The binder covered a stretch of β-sheet on ApaG, a Co2+/Mg2+ efflux protein from Gammaproteobacteria. On this surface, valine, phenylalanine, tyrosine and methionine side chains lay among charged lysines, glutamates and aspartates. The binder was an 86-residue miniprotein. All structures and outcomes described here were predicted by a model, and none was measured.

Target sequence: MRTDYPIEIKVVVDYLLEESEPRDNYYVFDYHVFIYNNSDKDIKLLSRQWVITDGNGHKKEVKGSGVVGEQPCIKKEDMFKYTSTANFSTPVGSIYGQYTMQVMETGELFDAPILPFRLAVPGVLH

Starting binder: MKYELLFAFKEGKDMSLLFHDKETGKVVYFELKEDEIEYVKKILEELGIPIKKAKNIRKKLEKEFERIPSEELDEVVESIKEQKKQ

Computed backbone of the complex, before any changes:
Amino acid sequence: MRTDYPIEIKVVVDYLLEESEPRDNYYVFDYHVFIYNNSDKDIKLLSRQWVITDGNGHKKEVKGSGVVGEQPCIKKEDMFKYTSTANFSTPVGSIYGQYTMQVMETGELFDAPILPFRLAVPGVLH
Amino acid sequence: MKYELLFAFKEGKDMSLLFHDKETGKVVYFELKEDEIEYVKKILEELGIPIKKAKNIRKKLEKEFERIPSEELDEVVESIKEQKKQ
């Protein structure tokens, strides 16, 4: 990763067995996103752009302002965490994309990438 | 490995490690005792794992996540070493 990208993002995925119904091809996951601001500037998360792919290779794009109903300001040396859900008609899927961020002091815009992460029912991955 | 390291934070004199518990699926944290900090810090540095400066992160961890028991230090360290052998 370039040293001029001050944002570090980690994603943790949980399969929600009790929310899922495999007999109806309905698989539900929580994903927890941790965003650490490694810069010396306060950063505002403005929007997200995601590409979601299911186990059959079908893709869709999701765009929206903010996350979980807000555009958080993530202060320097601080971490913002949020949780959201995804569901698929297949037992595996993947997501990648980016956030559009703004440097609070200058108004400068930049993209912070989310590298592809997999959502999978336990025991289906190799 | 039991624990997948997400972040290592140093907040003033304190050091906290945030993990994904691979057996339960939960996010958990380990707070290092004063006499454990230099030991673990050297391991992280030798493995090239960055230690993040932190403000108010320890309080957030304590509020939201379950703590790994202090007696599990060896399992925590083994998990970090196993993760980097990948």

At the outset, the binder's strands laid Leu6, Phe7, Phe9, Leu18, His20 and Val27 across the target's Lys10, Val12, Phe34, Tyr36 and Met79. Binder residues between 52 and 65, in loops and the second helix, added packing, hydrogen bonds and salt bridges. Each step mutated the working design, the best binder so far, and was judged against it.

The first step, Ile57Leu/Glu64Ala, was predicted to weaken binding. In the second helix, Ile57 had rested on the target's Tyr36 and Asp78, and Glu64 had formed a salt bridge with its Lys81. Neither replacement kept a steady contact, and binder Lys55 lost its backbone hydrogen bond to target Glu77. New contacts elsewhere evidently did not compensate.

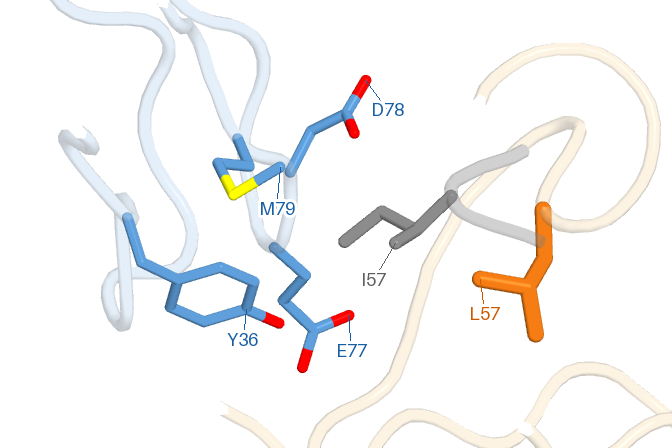
Ile57Leu near target Tyr36 and Asp78, with the old side chain gray, the new one orange and target residues blue. The close-ups each come from a single predicted structure, whose polar contacts are dashed; only those that persist from model to model count as bonds in the text.

Leu18Arg/Ala54Val was far less likely to bind, by the model, which found no convincing placement for it. Leu18, on the second strand, had packed against target Phe34, while Ala54, in a loop, had only grazed target Glu77. A charge on the hydrophobic patch was a plausible cause, though the two mutations were not separated.

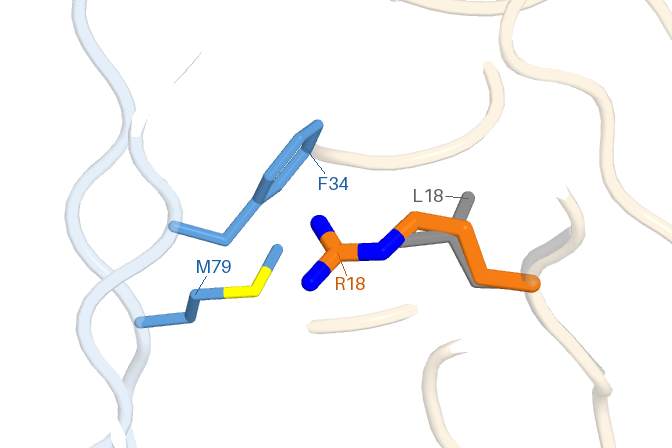
Leu18Arg, laid onto the earlier pose, beside target Phe34 and Met79.

The calculation strongly disfavored Leu6Lys and gave no reliable complex. On the first strand, Leu6 had covered the target's Val12 and Phe34 while its backbone hydrogen-bonded to Lys10. A charged group gives up water at a high cost, which such nonpolar neighbors probably could not repay.

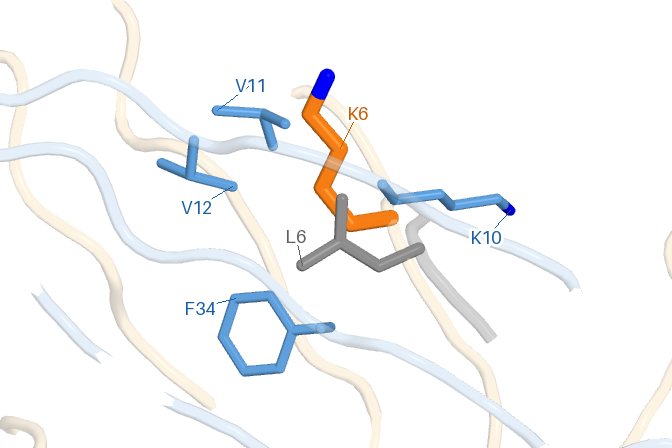
Leu6Lys with target Lys10, Val12 and Phe34.

Val27Leu left predicted binding about the same and was not kept. From the third strand, the longer side chain still touched target Phe34 and also reached His32. Binder Phe7 gained contact with Phe34 as binder Phe65 lost it, suggesting that the packing was merely redistributed.

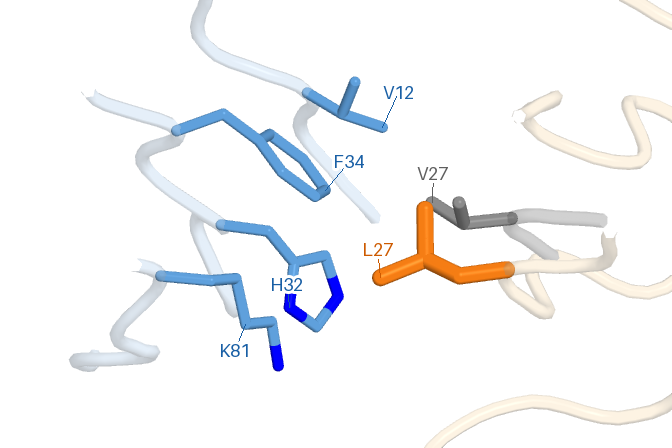
Val27Leu with target His32 and Phe34.

Ile57His was expected to hurt. The more polar, flat histidine did not take over isoleucine's packing on the target's Tyr36 and Asp78, and the backbone bond from binder Lys55 to target Glu77 vanished again. Since leucine had lost the same contacts, isoleucine's shape may have mattered in this setting as well as its hydrophobicity.

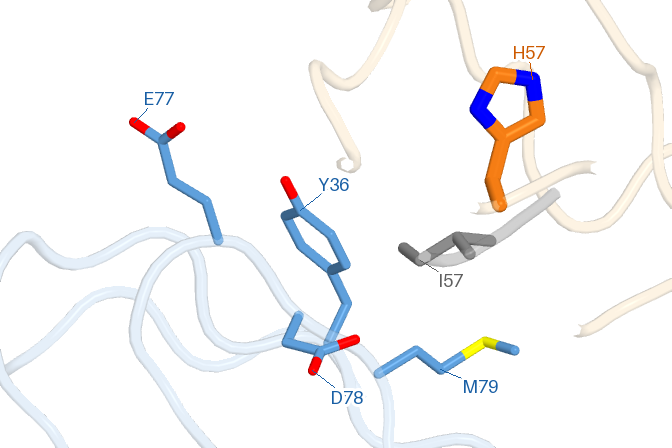
Ile57His near target Tyr36 and Asp78.

With Phe7Glu/Lys60Arg, predicted binding weakened sharply, and no dependable pose emerged. Phe7, on the first strand, had lain against the target's Lys10, Tyr36 and Met79. Lys60, in the second helix, had paired with target Asp78 and hydrogen-bonded to the Met79 backbone. Arginine preserved the charge, so exchanging a ring for a carboxylate seemed the likelier culprit.

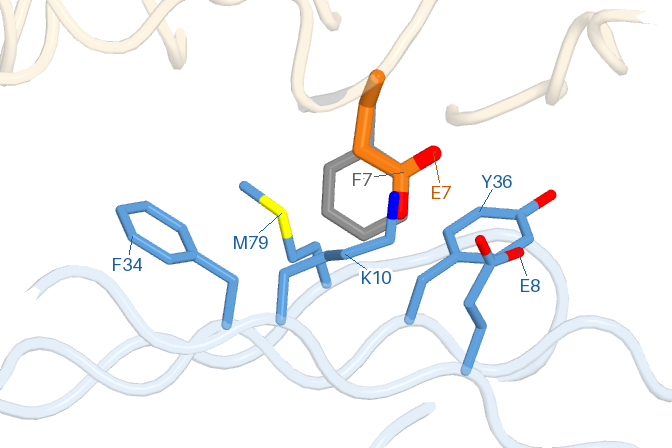
Phe7Glu, laid onto the earlier pose, among target Lys10, Tyr36 and Met79.

Phe7Trp/Glu64Leu was also heavily disfavored by the calculation, with no trustworthy pose. Tryptophan may have been too bulky for the space Phe7 filled, but leucine also removed the acid that had paired with target Lys81. Either could have been responsible.

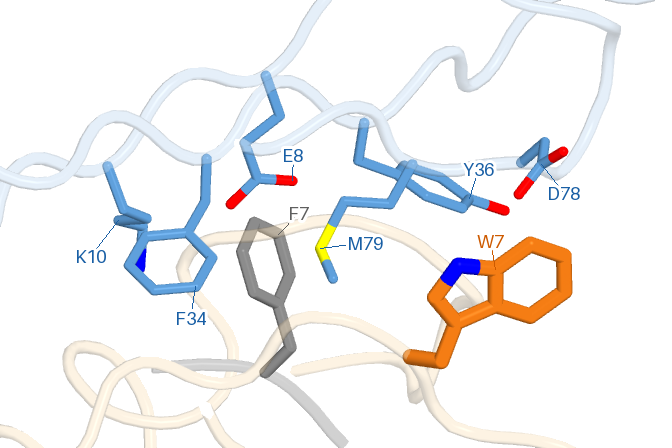
Phe7Trp, laid onto the earlier pose, among target Lys10, Phe34, Tyr36 and Met79.

The model made Lys52Arg/Glu64Arg much less likely to bind and could not place it with confidence. The loop residue Lys52 had formed a salt bridge with target Glu8 and leaned on Tyr36, roles that arginine could in principle fill. At binder position 64, however, arginine put a positive charge where it might repel target Lys81.

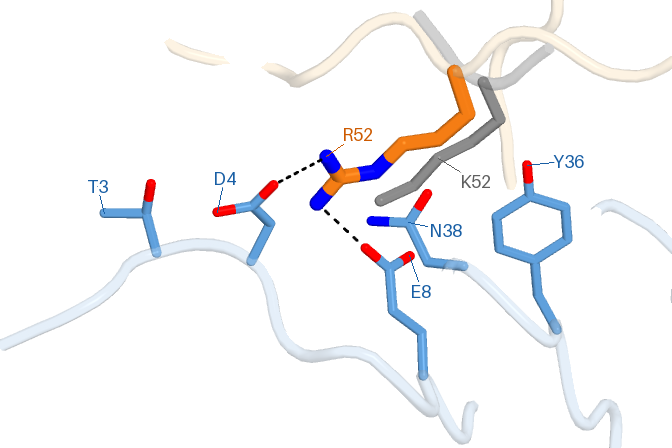
Lys52Arg with target Glu8, Tyr36 and Asn38.

Leu18Arg/Val27Met/Glu64Arg was expected to hurt greatly, and the binder's position became uncertain. It changed two residues that had packed on target Phe34 and reversed the charge facing target Lys81. Both arginines had appeared in earlier poor predictions, so little could be inferred about the methionine.

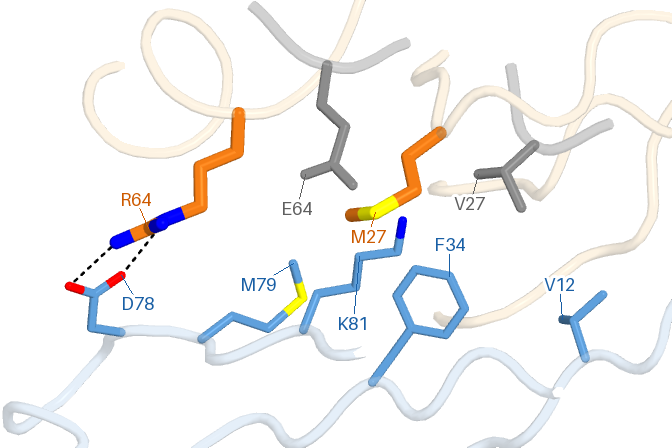
Val27Met and Glu64Arg with target Phe34 and Lys81.

Leu6Met/Phe9Leu/Lys55His was predicted to weaken binding. The binder shifted: Met6 left the target's Val12 and Phe34 for Tyr96 and Pro116, and His55 met the target's Asp4, Tyr5 and Pro6 instead of Glu77. Phe9 had covered target Tyr36 and Met79, whereas Leu9 only brushed Pro113 and Leu115. The original anchoring seemed to have loosened, through no identifiable single mutation.

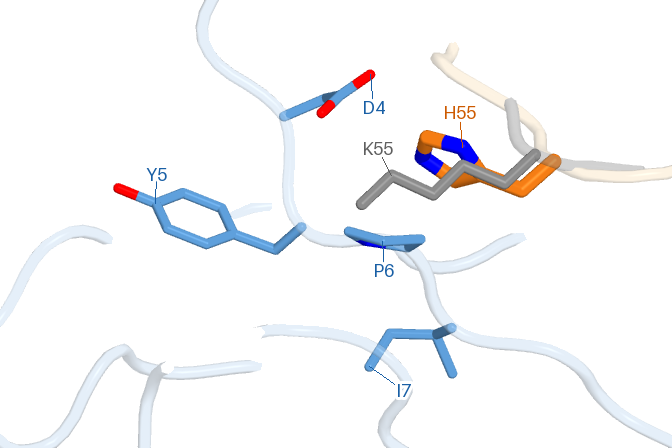
Lys55His near target Asp4, Tyr5 and Pro6, with the old binder laid onto the new pose.

Lys52Arg alone was favored by the calculation and became the working design. Arginine kept the salt bridge to target Glu8 and the packing on Tyr36, and it also reached Asn38, perhaps through its broad, flat guanidinium group. This pointed to Glu64Arg as the damaging member of the earlier pair.

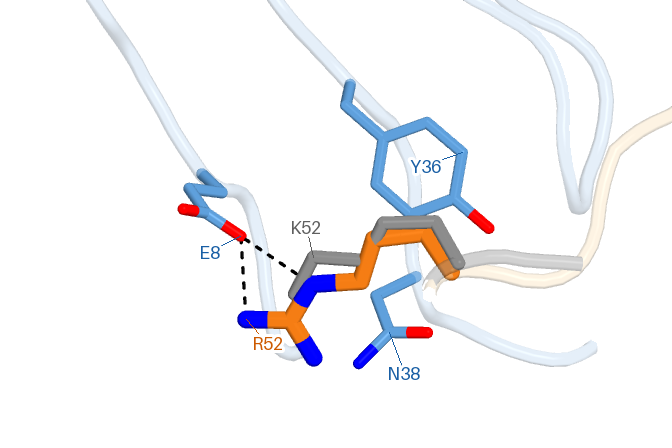
Lys52Arg beside target Glu8, Tyr36 and Asn38.

Lys53Pro/Ala54Tyr/Val77Ile was more likely to bind, by the model, and all three were carried forward. Pro53 retained the backbone hydrogen bond to target Tyr36 and the packing on Glu77, and may have stiffened the loop. Tyr54 reached the target's Asp78 and Met79, which alanine had not. Binder position 77, in the third helix, made no steady contact before or after. Binder Ile57 lost its packing and Lys55 its backbone bond, so those contacts were dispensable in the remodeled loop. The new ring may have compensated, but its share was not isolated.

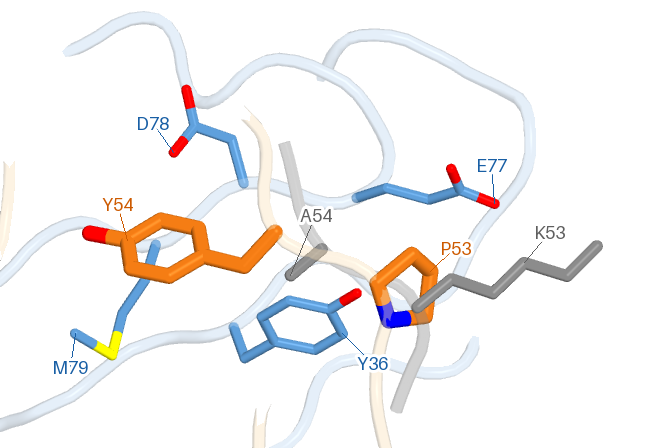
Lys53Pro and Ala54Tyr with target Tyr36, Glu77, Asp78 and Met79.

Leu6Ile/Arg52Tyr was predicted to strengthen binding greatly and became the working design. Isoleucine, whose branching suits a β-strand, kept leucine's contacts and added packing on target Lys10. Tyr52 gave up the salt bridge but lay against the target's Glu8, Tyr36 and Asn38. Close packing apparently could stand in for an exposed charge pair, although the credit belonged to both mutations together.

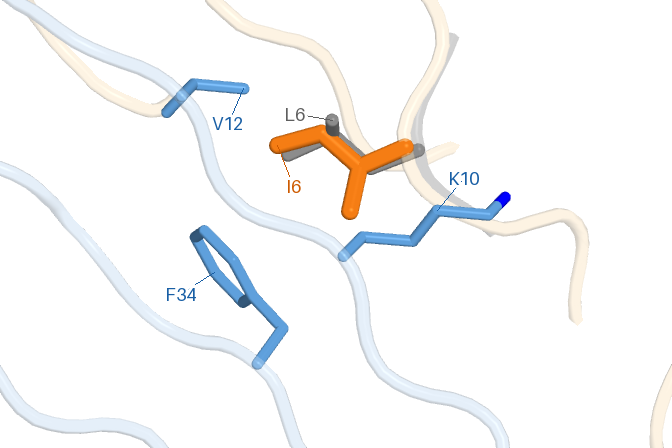
Leu6Ile with target Lys10, Val12 and Phe34.

The calculation disfavored Glu4Asp/Pro53Lys. On the first strand, the shorter Asp4 lost a glancing contact with target Val12. Lys53 kept proline's contacts and even added a salt bridge to target Glu77. The contacts therefore explained little, and a more flexible loop was only one possibility.

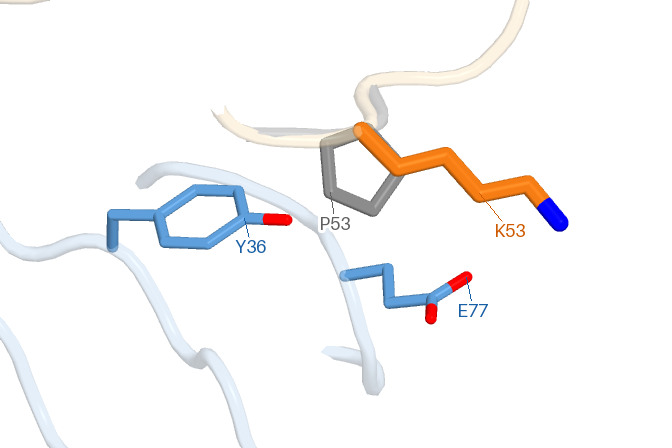
Pro53Lys with target Tyr36 and Glu77.

Ile6Glu/Glu64Val was far less likely to bind, by the model, and yielded no credible complex. Glu64 by then scarcely reached target Lys81, while Ile6 covered the target's Lys10, Val12 and Phe34. Together with Leu6Lys, this suggested that binder position 6 tolerated neither sign of charge, though the valine may have contributed.

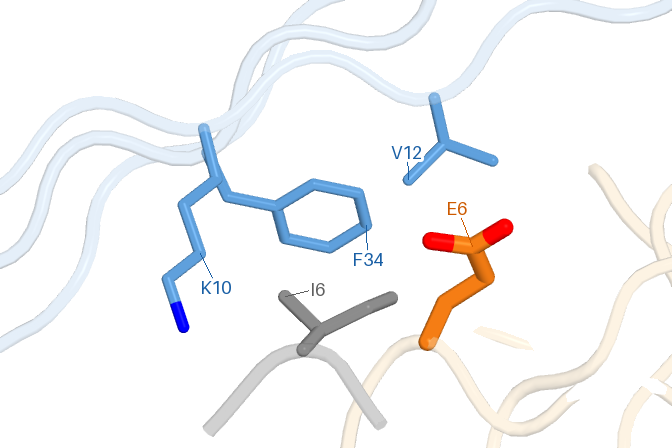
Ile6Glu with target Lys10, Val12 and Phe34.

Phe7Val was expected to hurt severely. The ring had spanned the target's Glu8, Lys10, Phe34, Tyr36 and Met79, whereas valine just grazed Lys10. Binder Leu18 also lost target Met79, and a restored salt bridge from binder Glu64 to target Lys81 did not rescue the design. Hydrophobicity without the ring's size and shape appeared insufficient.

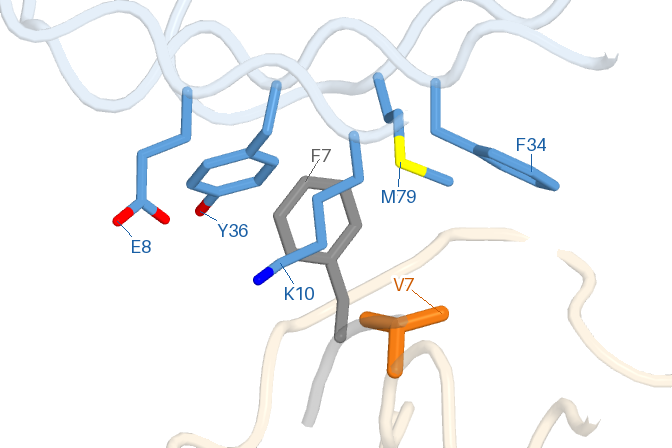
Phe7Val among target Glu8, Lys10, Phe34, Tyr36 and Met79.

For His20Tyr/Glu64Ile/Phe65Met, the prediction was much weaker binding. On the second strand, Tyr20 kept histidine's contacts with the target's Val12 and Asp14 and added a hydrogen bond to His32. However, Ile64 made no steady contact, and Met65 gave up phenylalanine's packing on target Lys81, only skimming Met79. Binder Ile6 lost target Val12, and binder Phe9 lost Met79. These losses in packing may have outweighed the new hydrogen bonds, including one from binder Tyr52 to target Glu8.

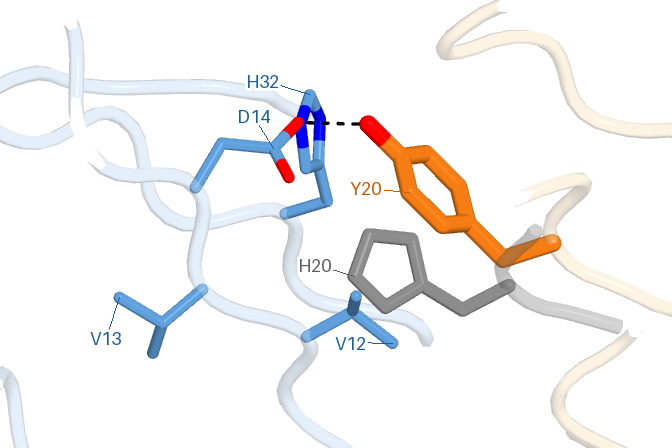
His20Tyr with target Val12, Asp14 and His32.

The best design overall carried Leu6Ile/Lys52Tyr/Lys53Pro/Ala54Tyr/Val77Ile. Its interface was modeled with confidence, and it was predicted to be far more likely to bind than the starting design.

Final binder: MKYELIFAFKEGKDMSLLFHDKETGKVVYFELKEDEIEYVKKILEELGIPIYPYKNIRKKLEKEFERIPSEELDEVIESIKEQKKQ

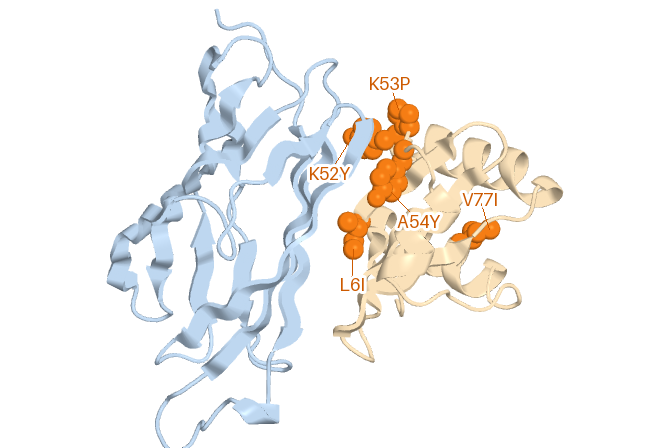
The whole final complex, with the target pale blue, the binder pale orange and side chains that differ from the start as orange spheres.

The predictions favored nonpolar cover for the target's Val12, Phe34, Tyr36 and Met79. On the binder, that meant a branched aliphatic residue at position 6 and phenylalanine at 7, supported by Phe9, Leu18 and valine or leucine at 27. In the loop, the favored combination was Tyr52, Pro53 and Tyr54, lying along the target's Tyr36, Asn38 and Glu77 to Met79. At the rim, the best design retained His20 against target Asp14, Lys60 against Asp78 and Phe65 against Lys81.

The calculations argued against shrinking Phe7 and against charge at binder position 6. Less directly, they disfavored charge at 7 or 18, tryptophan at 7, and replacing Glu64, especially with arginine. Added salt bridges and hydrogen bonds did not make up for lost packing on the hydrophobic center.